Nanobody design against a Streptomyces peptidoglycan binding-like domain

The nanobody covered a largely helical face of a peptidoglycan binding-like domain-containing protein from Streptomyces, together with neighbouring loops. All structures and binding outcomes described here were computed, not measured. Residues are numbered sequentially along each chain, without antibody numbering.

Target sequence: MRDPTAPPALGRGDRGPDVVELELRLTQLGLYGRQPRGTYNEGVEDAVMRYQWTRGIRPDDYGVYDAETRQRLESETTAP

Starting nanobody, the initial lead: QVQLVESVGGLVQPGDSLRLSCAASGPTDSIHLTAWFRQVPGKEREFVSHITRSGDTYYADSVEGRFTISRDSAKRTVYLQMNTLAPEDTAAYYCAALVRIILGPGSYIIKESWGQGTLVTVSS

Backbone model:
Amino acid sequence: MRDPTAPPALGRGDRGPDVVELELRLTQLGLYGRQPRGTYNEGVEDAVMRYQWTRGIRPDDYGVYDAETRQRLESETTAP
Amino acid sequence: QVQLVESVGGLVQPGDSLRLSCAASGPTDSIHLTAWFRQVPGKEREFVSHITRSGDTYYADSVEGRFTISRDSAKRTVYLQMNTLAPEDTAAYYCAALVRIILGPGSYIIKESWGQGTLVTVSS
Repeated sequence: MRDPTAPPALGRGDRGPDVVELELRLTQLGLYGRQPRGTYNEGVEDAVMRYQWTRGIRPDDYGVYDAETRQRLESETTAP
Repeated sequence: QVQLVESVGGLVQPGDSLRLSCAASGPTDSIHLTAWFRQVPGKEREFVSHITRSGDTYYADSVEGRFTISRDSAKRTVYLQMNTLAPEDTAAYYCAALVRIILGPGSYIIKESWGQGTLVTVSS
């Protein structure tokens, strides 16, 4: 069953505060070292892929910040 | 499609070194990153190391300082140098890649490609 209240996935080209939060959470784990810009560019995509692989997450599209990836990342980090 | 073939592993003594290679064929320019994973029977496959297209390297905590991943682009080969091996390193080692597959203009997905695996045994 799909949760209708889940945030939509983030991917290449997305912008905004949700991307800033993602960048900051990845930084907490040492997977992202650049200043947050709020743009889901190749660097963010690469960091999400690395997170997914290191945690054993096997998504349909690597580098997409989907619900499973978000849930796992939020469980390991604090809200910035 | 990208194909990955690991070198033959081996049986070694504790403290020994061993180097694995992963030869890639096909459209290897499509590879975004290449990784080594390992699996102990009865357990889930675990991340060991990866190297990005730009050459950045990353390691699992359990192997950092002992293992080194590297790439020879001319030979289309990624290596895993394993030093100071211990019985806990005994596993099937798999080479894997994330490959960019172009679906059309401005459209692509990233999918996995896996080698067949090779056994490394460190005697106890």

The first trial made Thr52Met in the binder's CDR2, where threonine grazed the target's Asp46. The predicted consequence was that binding held. Methionine reached across the target's Asp46 and Arg50 without evident benefit, and the mutation was set aside.

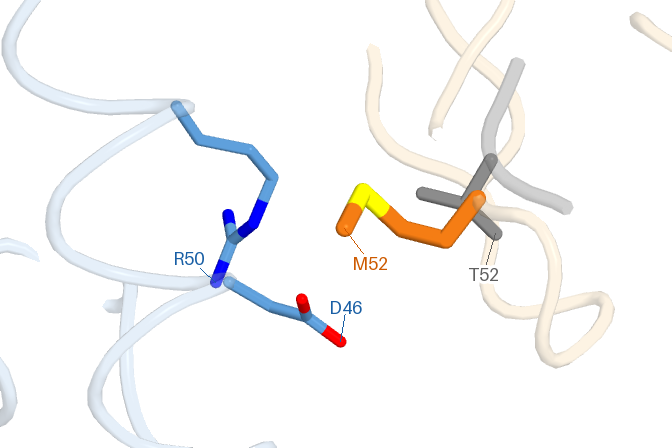
Thr52Met beside the target's Asp46 and Arg50, with the old side chain gray, the new one orange and target residues blue. Throughout, dashed lines are the polar contacts of just the one model drawn; only those that persist from model to model count as bonds in the text.

Tyr108Gly removed a CDR3 side chain that hydrogen-bonded to the target's Arg12 and Glu45. It seemed to leave predicted affinity intact. Glycine made no lasting contact, suggesting that those bonds contributed little in this design. The lead kept tyrosine.

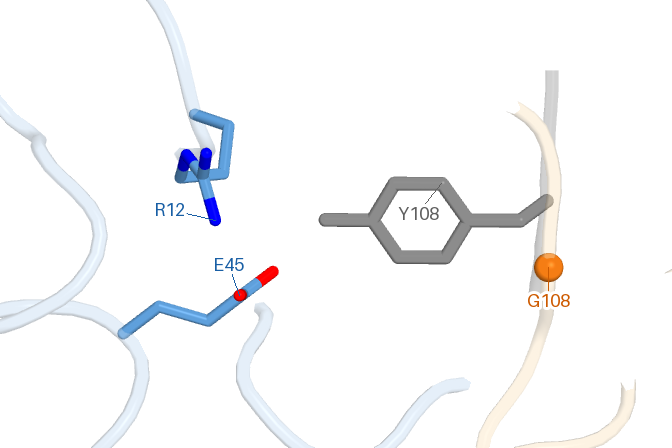
Tyr108Gly near the target's Arg12 and Glu45.

Leu98Tyr changed a CDR3 leucine lying against the target's Met49, Trp53 and Tyr62. Against the current lead, its predicted binding was judged worse. The model could not place this variant reliably, so crowding by the larger ring was only a possible explanation. Leucine stayed.

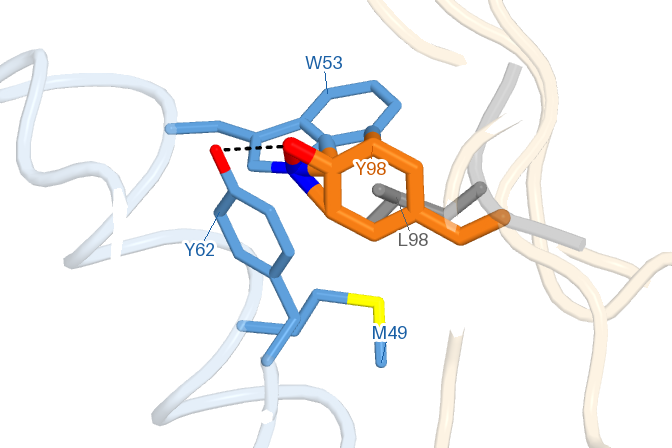
Leu98Tyr among the target's Met49, Trp53 and Tyr62.

Leu33Ile altered a CDR1 residue resting on the target's Met49 and Trp53. Adding it was expected to make binding tighter, and it became the current lead. Isoleucine kept both contacts and reached the target's Arg50, while binder Tyr58 shifted from that arginine to Thr54. Branching nearer the backbone may have fitted the helix better.

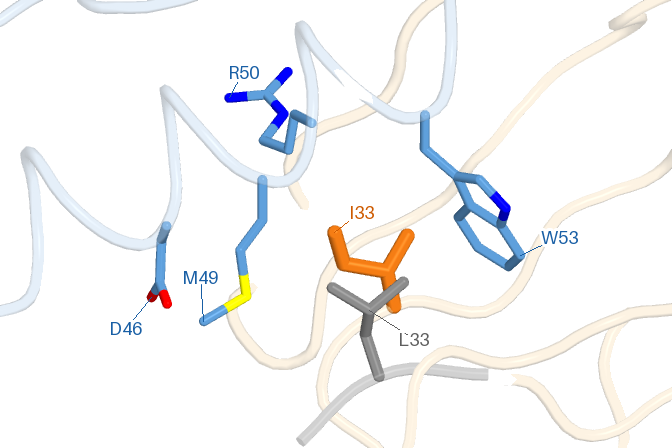
Leu33Ile with the target's Asp46, Met49, Arg50 and Trp53.

Tyr58Ile replaced a CDR2 ring touching the target's Leu31 and Thr54. The computed effect was unfavorable, and tyrosine was retained. Isoleucine touched Leu31 and Arg50 on the target but missed Thr54, and binder Ile33 lost Arg50. The broader ring probably covered this patch better.

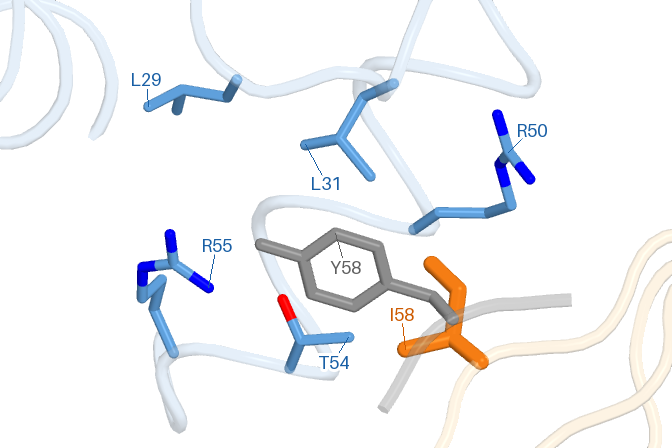
Tyr58Ile with the target's Leu29, Leu31, Arg50, Thr54 and Arg55.

Ile33Gln put an amide where isoleucine met the target's Met49, Arg50 and Trp53. Modelling suggested poorer binding, so isoleucine stayed. Glutamine only brushed the target's Asp46, Met49 and Trp53, and binder Thr52 and Tyr58 also lost packing. A polar group apparently suited this hydrophobic spot badly.

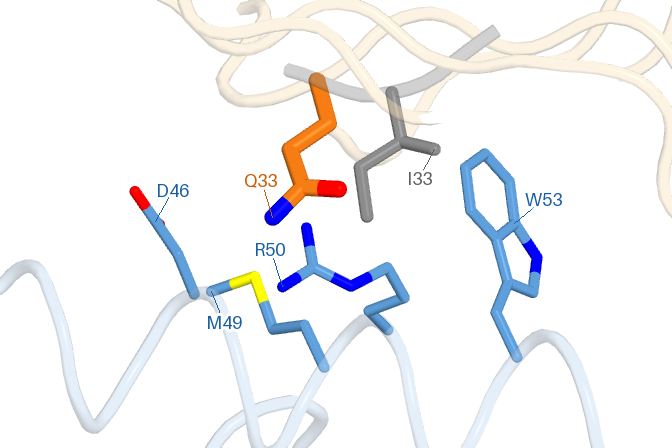
Ile33Gln with the target's Asp46, Met49, Arg50 and Trp53.

His32Arg/Thr52Met changed a CDR1 histidine that skimmed the target's Glu42 and Asp46, and a threonine now touching its Arg50. Predicted binding improved, and both mutations entered the lead. Arginine formed salt bridges with the target's Glu42, Glu45 and Asp46 and lay against Met49, despite the nearby positive Arg12. Methionine covered Asp46 and Arg50, and binder Ile109 and Ile110 gained contact with the target's Asp61. Thr52Met's earlier neutrality pointed to charge pairing as the likelier cause, though the background had since changed.

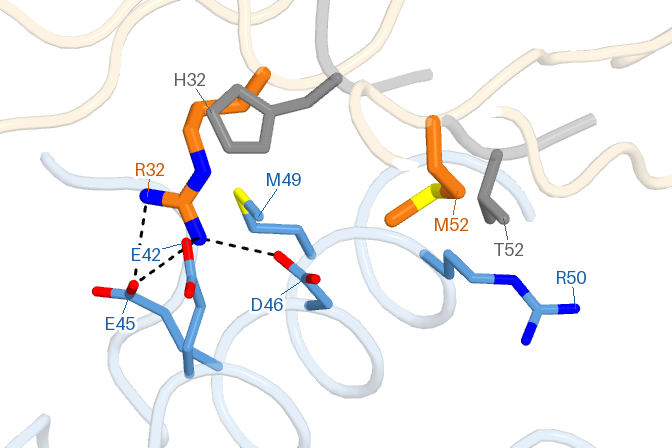
His32Arg/Thr52Met with the target's Glu42, Glu45, Asp46, Met49 and Arg50.

Ala35Val enlarged a CDR1 residue sitting against the target's Trp53. It appeared to diminish predicted affinity and was dropped. Valine still touched Trp53, so the contacts did not explain the loss; space beside the ring may have been limited.

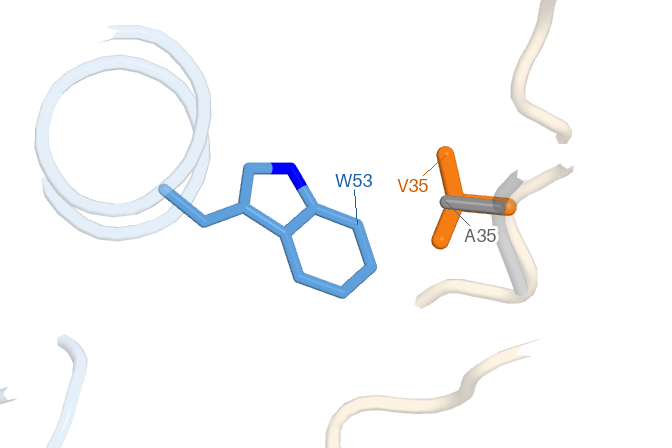
Ala35Val against the target's Trp53.

His50Asp replaced a CDR2 histidine that leaned on and hydrogen-bonded to the target's Arg50. The variant's computed binding was judged better, making it the current lead. Aspartate formed a salt bridge with that arginine, and binder Asp56 added another, along with a backbone hydrogen bond. Complementing the positive charge probably drove the gain.

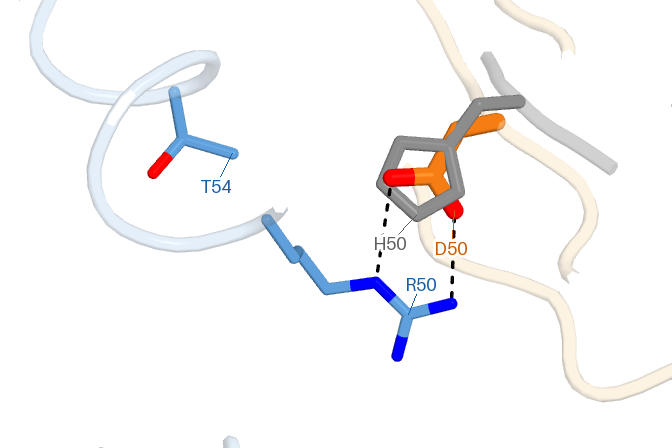
His50Asp near the target's Arg50 and Thr54.

Leu98Val/Glu112Val changed two CDR3 residues: the leucine on the target's Met49, Trp53 and Tyr62, and a glutamate hydrogen-bonded to Tyr62. The pair was expected to make binding far weaker and was discarded. Val98 no longer reached Tyr62, Val112 touched it without a hydrogen bond, and binder Ala96 lost the target's Trp53. Looser central packing was a plausible cause, but neither mutation was tested alone.

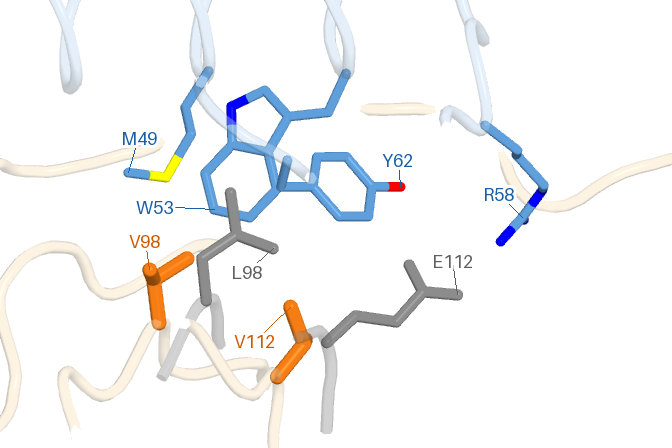
Leu98Val/Glu112Val with the target's Met49, Trp53, Arg58 and Tyr62.

Arg32Pro/Glu112Pro removed the arginine paired with the target's Glu42, Glu45 and Asp46, and the glutamate bonded to its Tyr62. The computed effect was about neutral, leaving the lead unchanged. Pro32 touched the target's Met49 and Pro112 its Tyr62, while binder Arg100 formed a salt bridge with Glu45, perhaps compensating. Neither original side chain seemed indispensable in this combination.

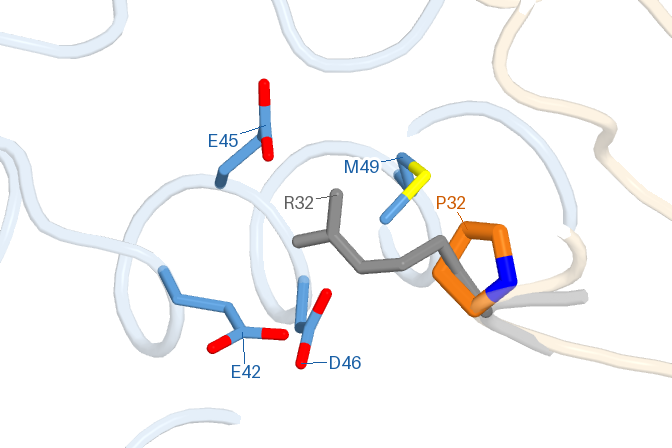
Arg32Pro with the target's Glu42, Glu45, Asp46 and Met49.

Tyr108Trp enlarged a ring that now lay against the target's Arg12 and Glu45 and hydrogen-bonded to the latter. Modelling suggested poorer binding, and tyrosine remained. Tryptophan touched only Arg12. Since glycine had been tolerated earlier, awkward bulk seemed likelier than the lost bond to explain this.

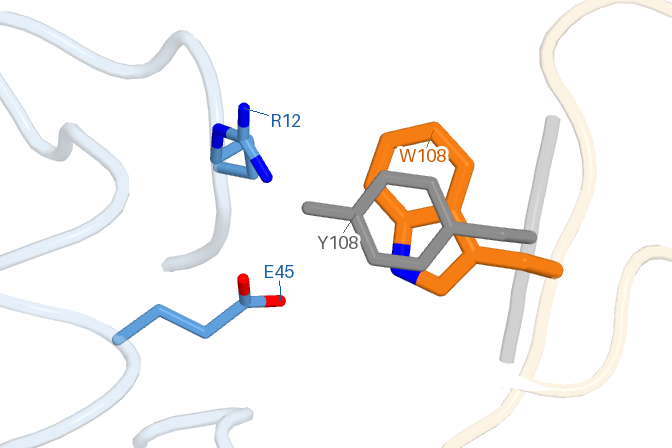
Tyr108Trp near the target's Arg12 and Glu45.

Asp56Asn neutralized a CDR2 residue that held the target's Arg50 through a salt bridge and a backbone hydrogen bond. Predicted binding held, and the lead kept aspartate. Asparagine preserved the backbone bond and hydrogen-bonded through its side chain, so a neutral polar partner apparently sufficed.

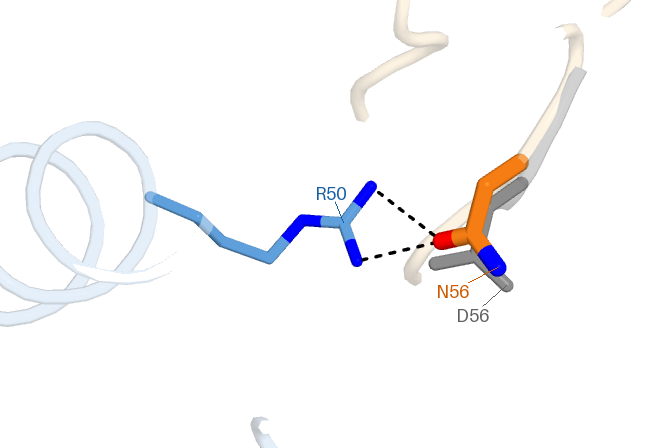
Asp56Asn beside the target's Arg50.

Asp56Leu put a hydrophobic group in place of the same partner of the target's Arg50. It seemed to reduce predicted affinity sharply and was rejected. Only the backbone bond survived. Taken with asparagine, this suggested that the position needed a polar side chain more than a charge.

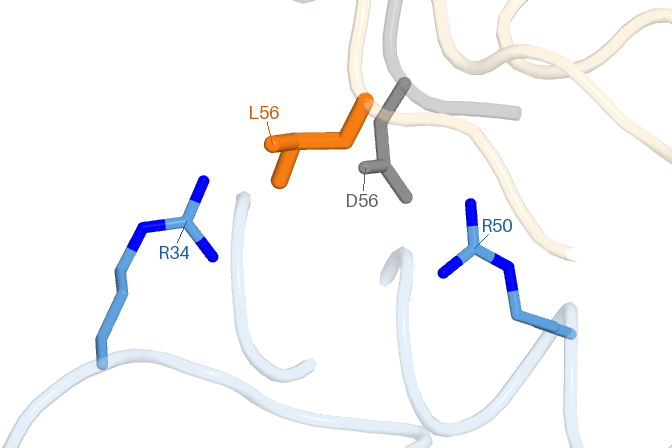
Asp56Leu with the target's Arg34 and Arg50.

Tyr58Arg replaced the binder ring now spanning the target's Leu31, Arg50 and Thr54. Its modelled binding was judged worse than the lead's, so tyrosine stayed. Like isoleucine, arginine touched Leu31 and Arg50 but missed Thr54. Its positive charge close to Arg50 probably added a penalty.

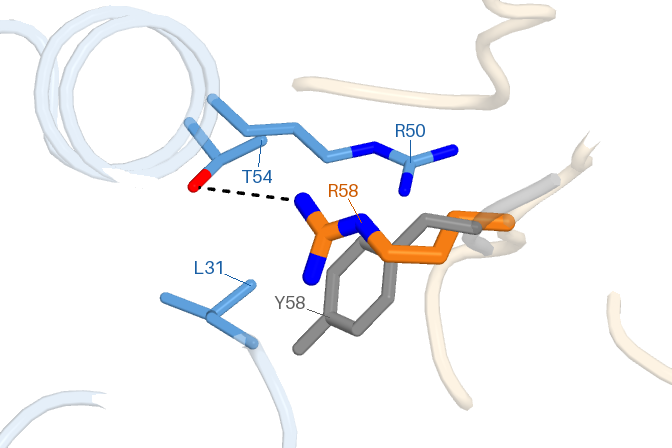
Tyr58Arg with the target's Leu31, Arg50 and Thr54.

Ala96Gly/Tyr108Asn trimmed two CDR3 residues, an alanine on the target's Trp53 and the tyrosine on its Arg12 and Glu45. Together they were expected to weaken binding and were not kept. Glycine hardly met Trp53, and asparagine only grazed the target's Asp61. The earlier tolerance of Tyr108Gly cast suspicion on the lost alanine methyl, without isolating it.

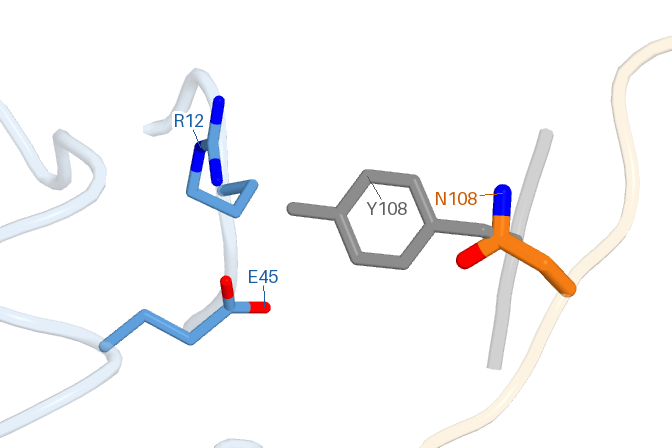
Tyr108Asn near the target's Arg12 and Glu45.

Arg32Asn removed the binder's charge facing the target's Glu42, Glu45 and Asp46. The computed effect was unfavorable, and arginine stayed. Asparagine hydrogen-bonded to Asp46 and touched Met49, while binder Ile110 lost its backbone bond to the target's Asp61. Binder Arg100 again paired with Glu45, so that bridge alone could not explain why the double proline variant had held up.

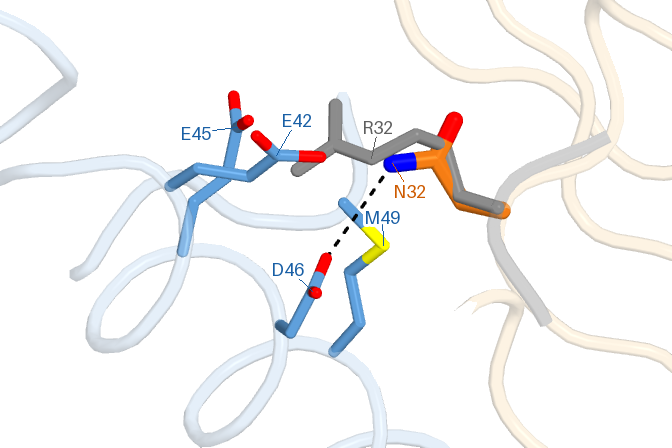
Arg32Asn with the target's Glu42, Glu45, Asp46 and Met49.

Arg32Pro/Met52Ser changed the same arginine and the methionine covering the target's Asp46 and Arg50. Modelling suggested far poorer binding, and neither was adopted. Proline touched only the target's Met49, and serine scarcely reached Asp46 or Arg50. Binder Asp56 lost its salt bridge, and CDR3 contacts with the target's Asp61 disappeared. Pro32 had been tolerated alongside Met52 and Pro112, hinting that methionine mattered here, although the combination could have been responsible.

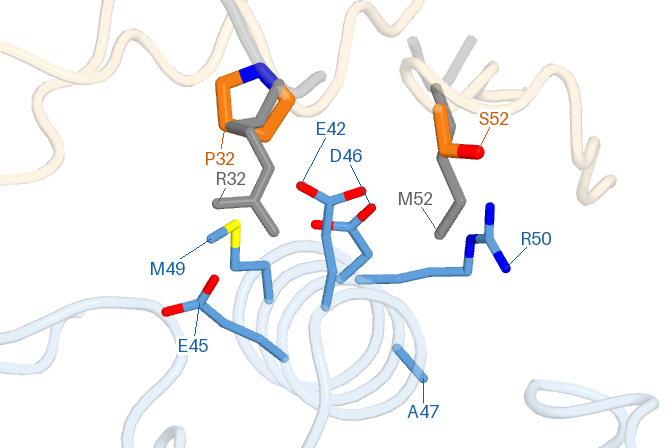
Arg32Pro/Met52Ser with the target's Glu42, Glu45, Asp46, Ala47, Met49 and Arg50.

The best design carried His32Arg/Leu33Ile/His50Asp/Thr52Met. It was predicted to bind far better than the starting nanobody, with a confidently modelled interface.

Final sequence: QVQLVESVGGLVQPGDSLRLSCAASGPTDSIRITAWFRQVPGKEREFVSDIMRSGDTYYADSVEGRFTISRDSAKRTVYLQMNTLAPEDTAAYYCAALVRIILGPGSYIIKESWGQGTLVTVSS

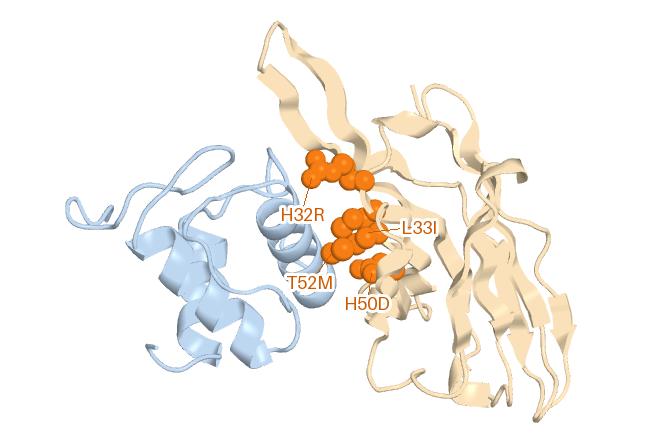
The final complex, with the target pale blue, the binder pale orange and side chains differing from the start as orange spheres.

The predictions favored closely fitted hydrophobic packing on the target's Met49, Trp53 and Tyr62, supplied by binder Ile33, Ala35, Phe37, Ala96, Leu98 and Ile110. Glutamine at 33 and larger side chains at 35 or 98 were disfavored, as were paired changes that shrank 96 or 98. Binder Tyr58 was preferred over isoleucine or arginine for spanning the target's Leu31, Arg50 and Thr54.

Around that core, the predictions favored complementary polar chemistry. The target's Arg50 suited aspartate at binder position 50 and aspartate or asparagine at 56, with Met52 alongside; leucine at 56 was especially costly. The acidic patch of Glu42, Glu45 and Asp46 preferred arginine at binder position 32 to asparagine, though proline was tolerated in one combination. Binder position 108 appeared to contribute less, but tryptophan there was best avoided.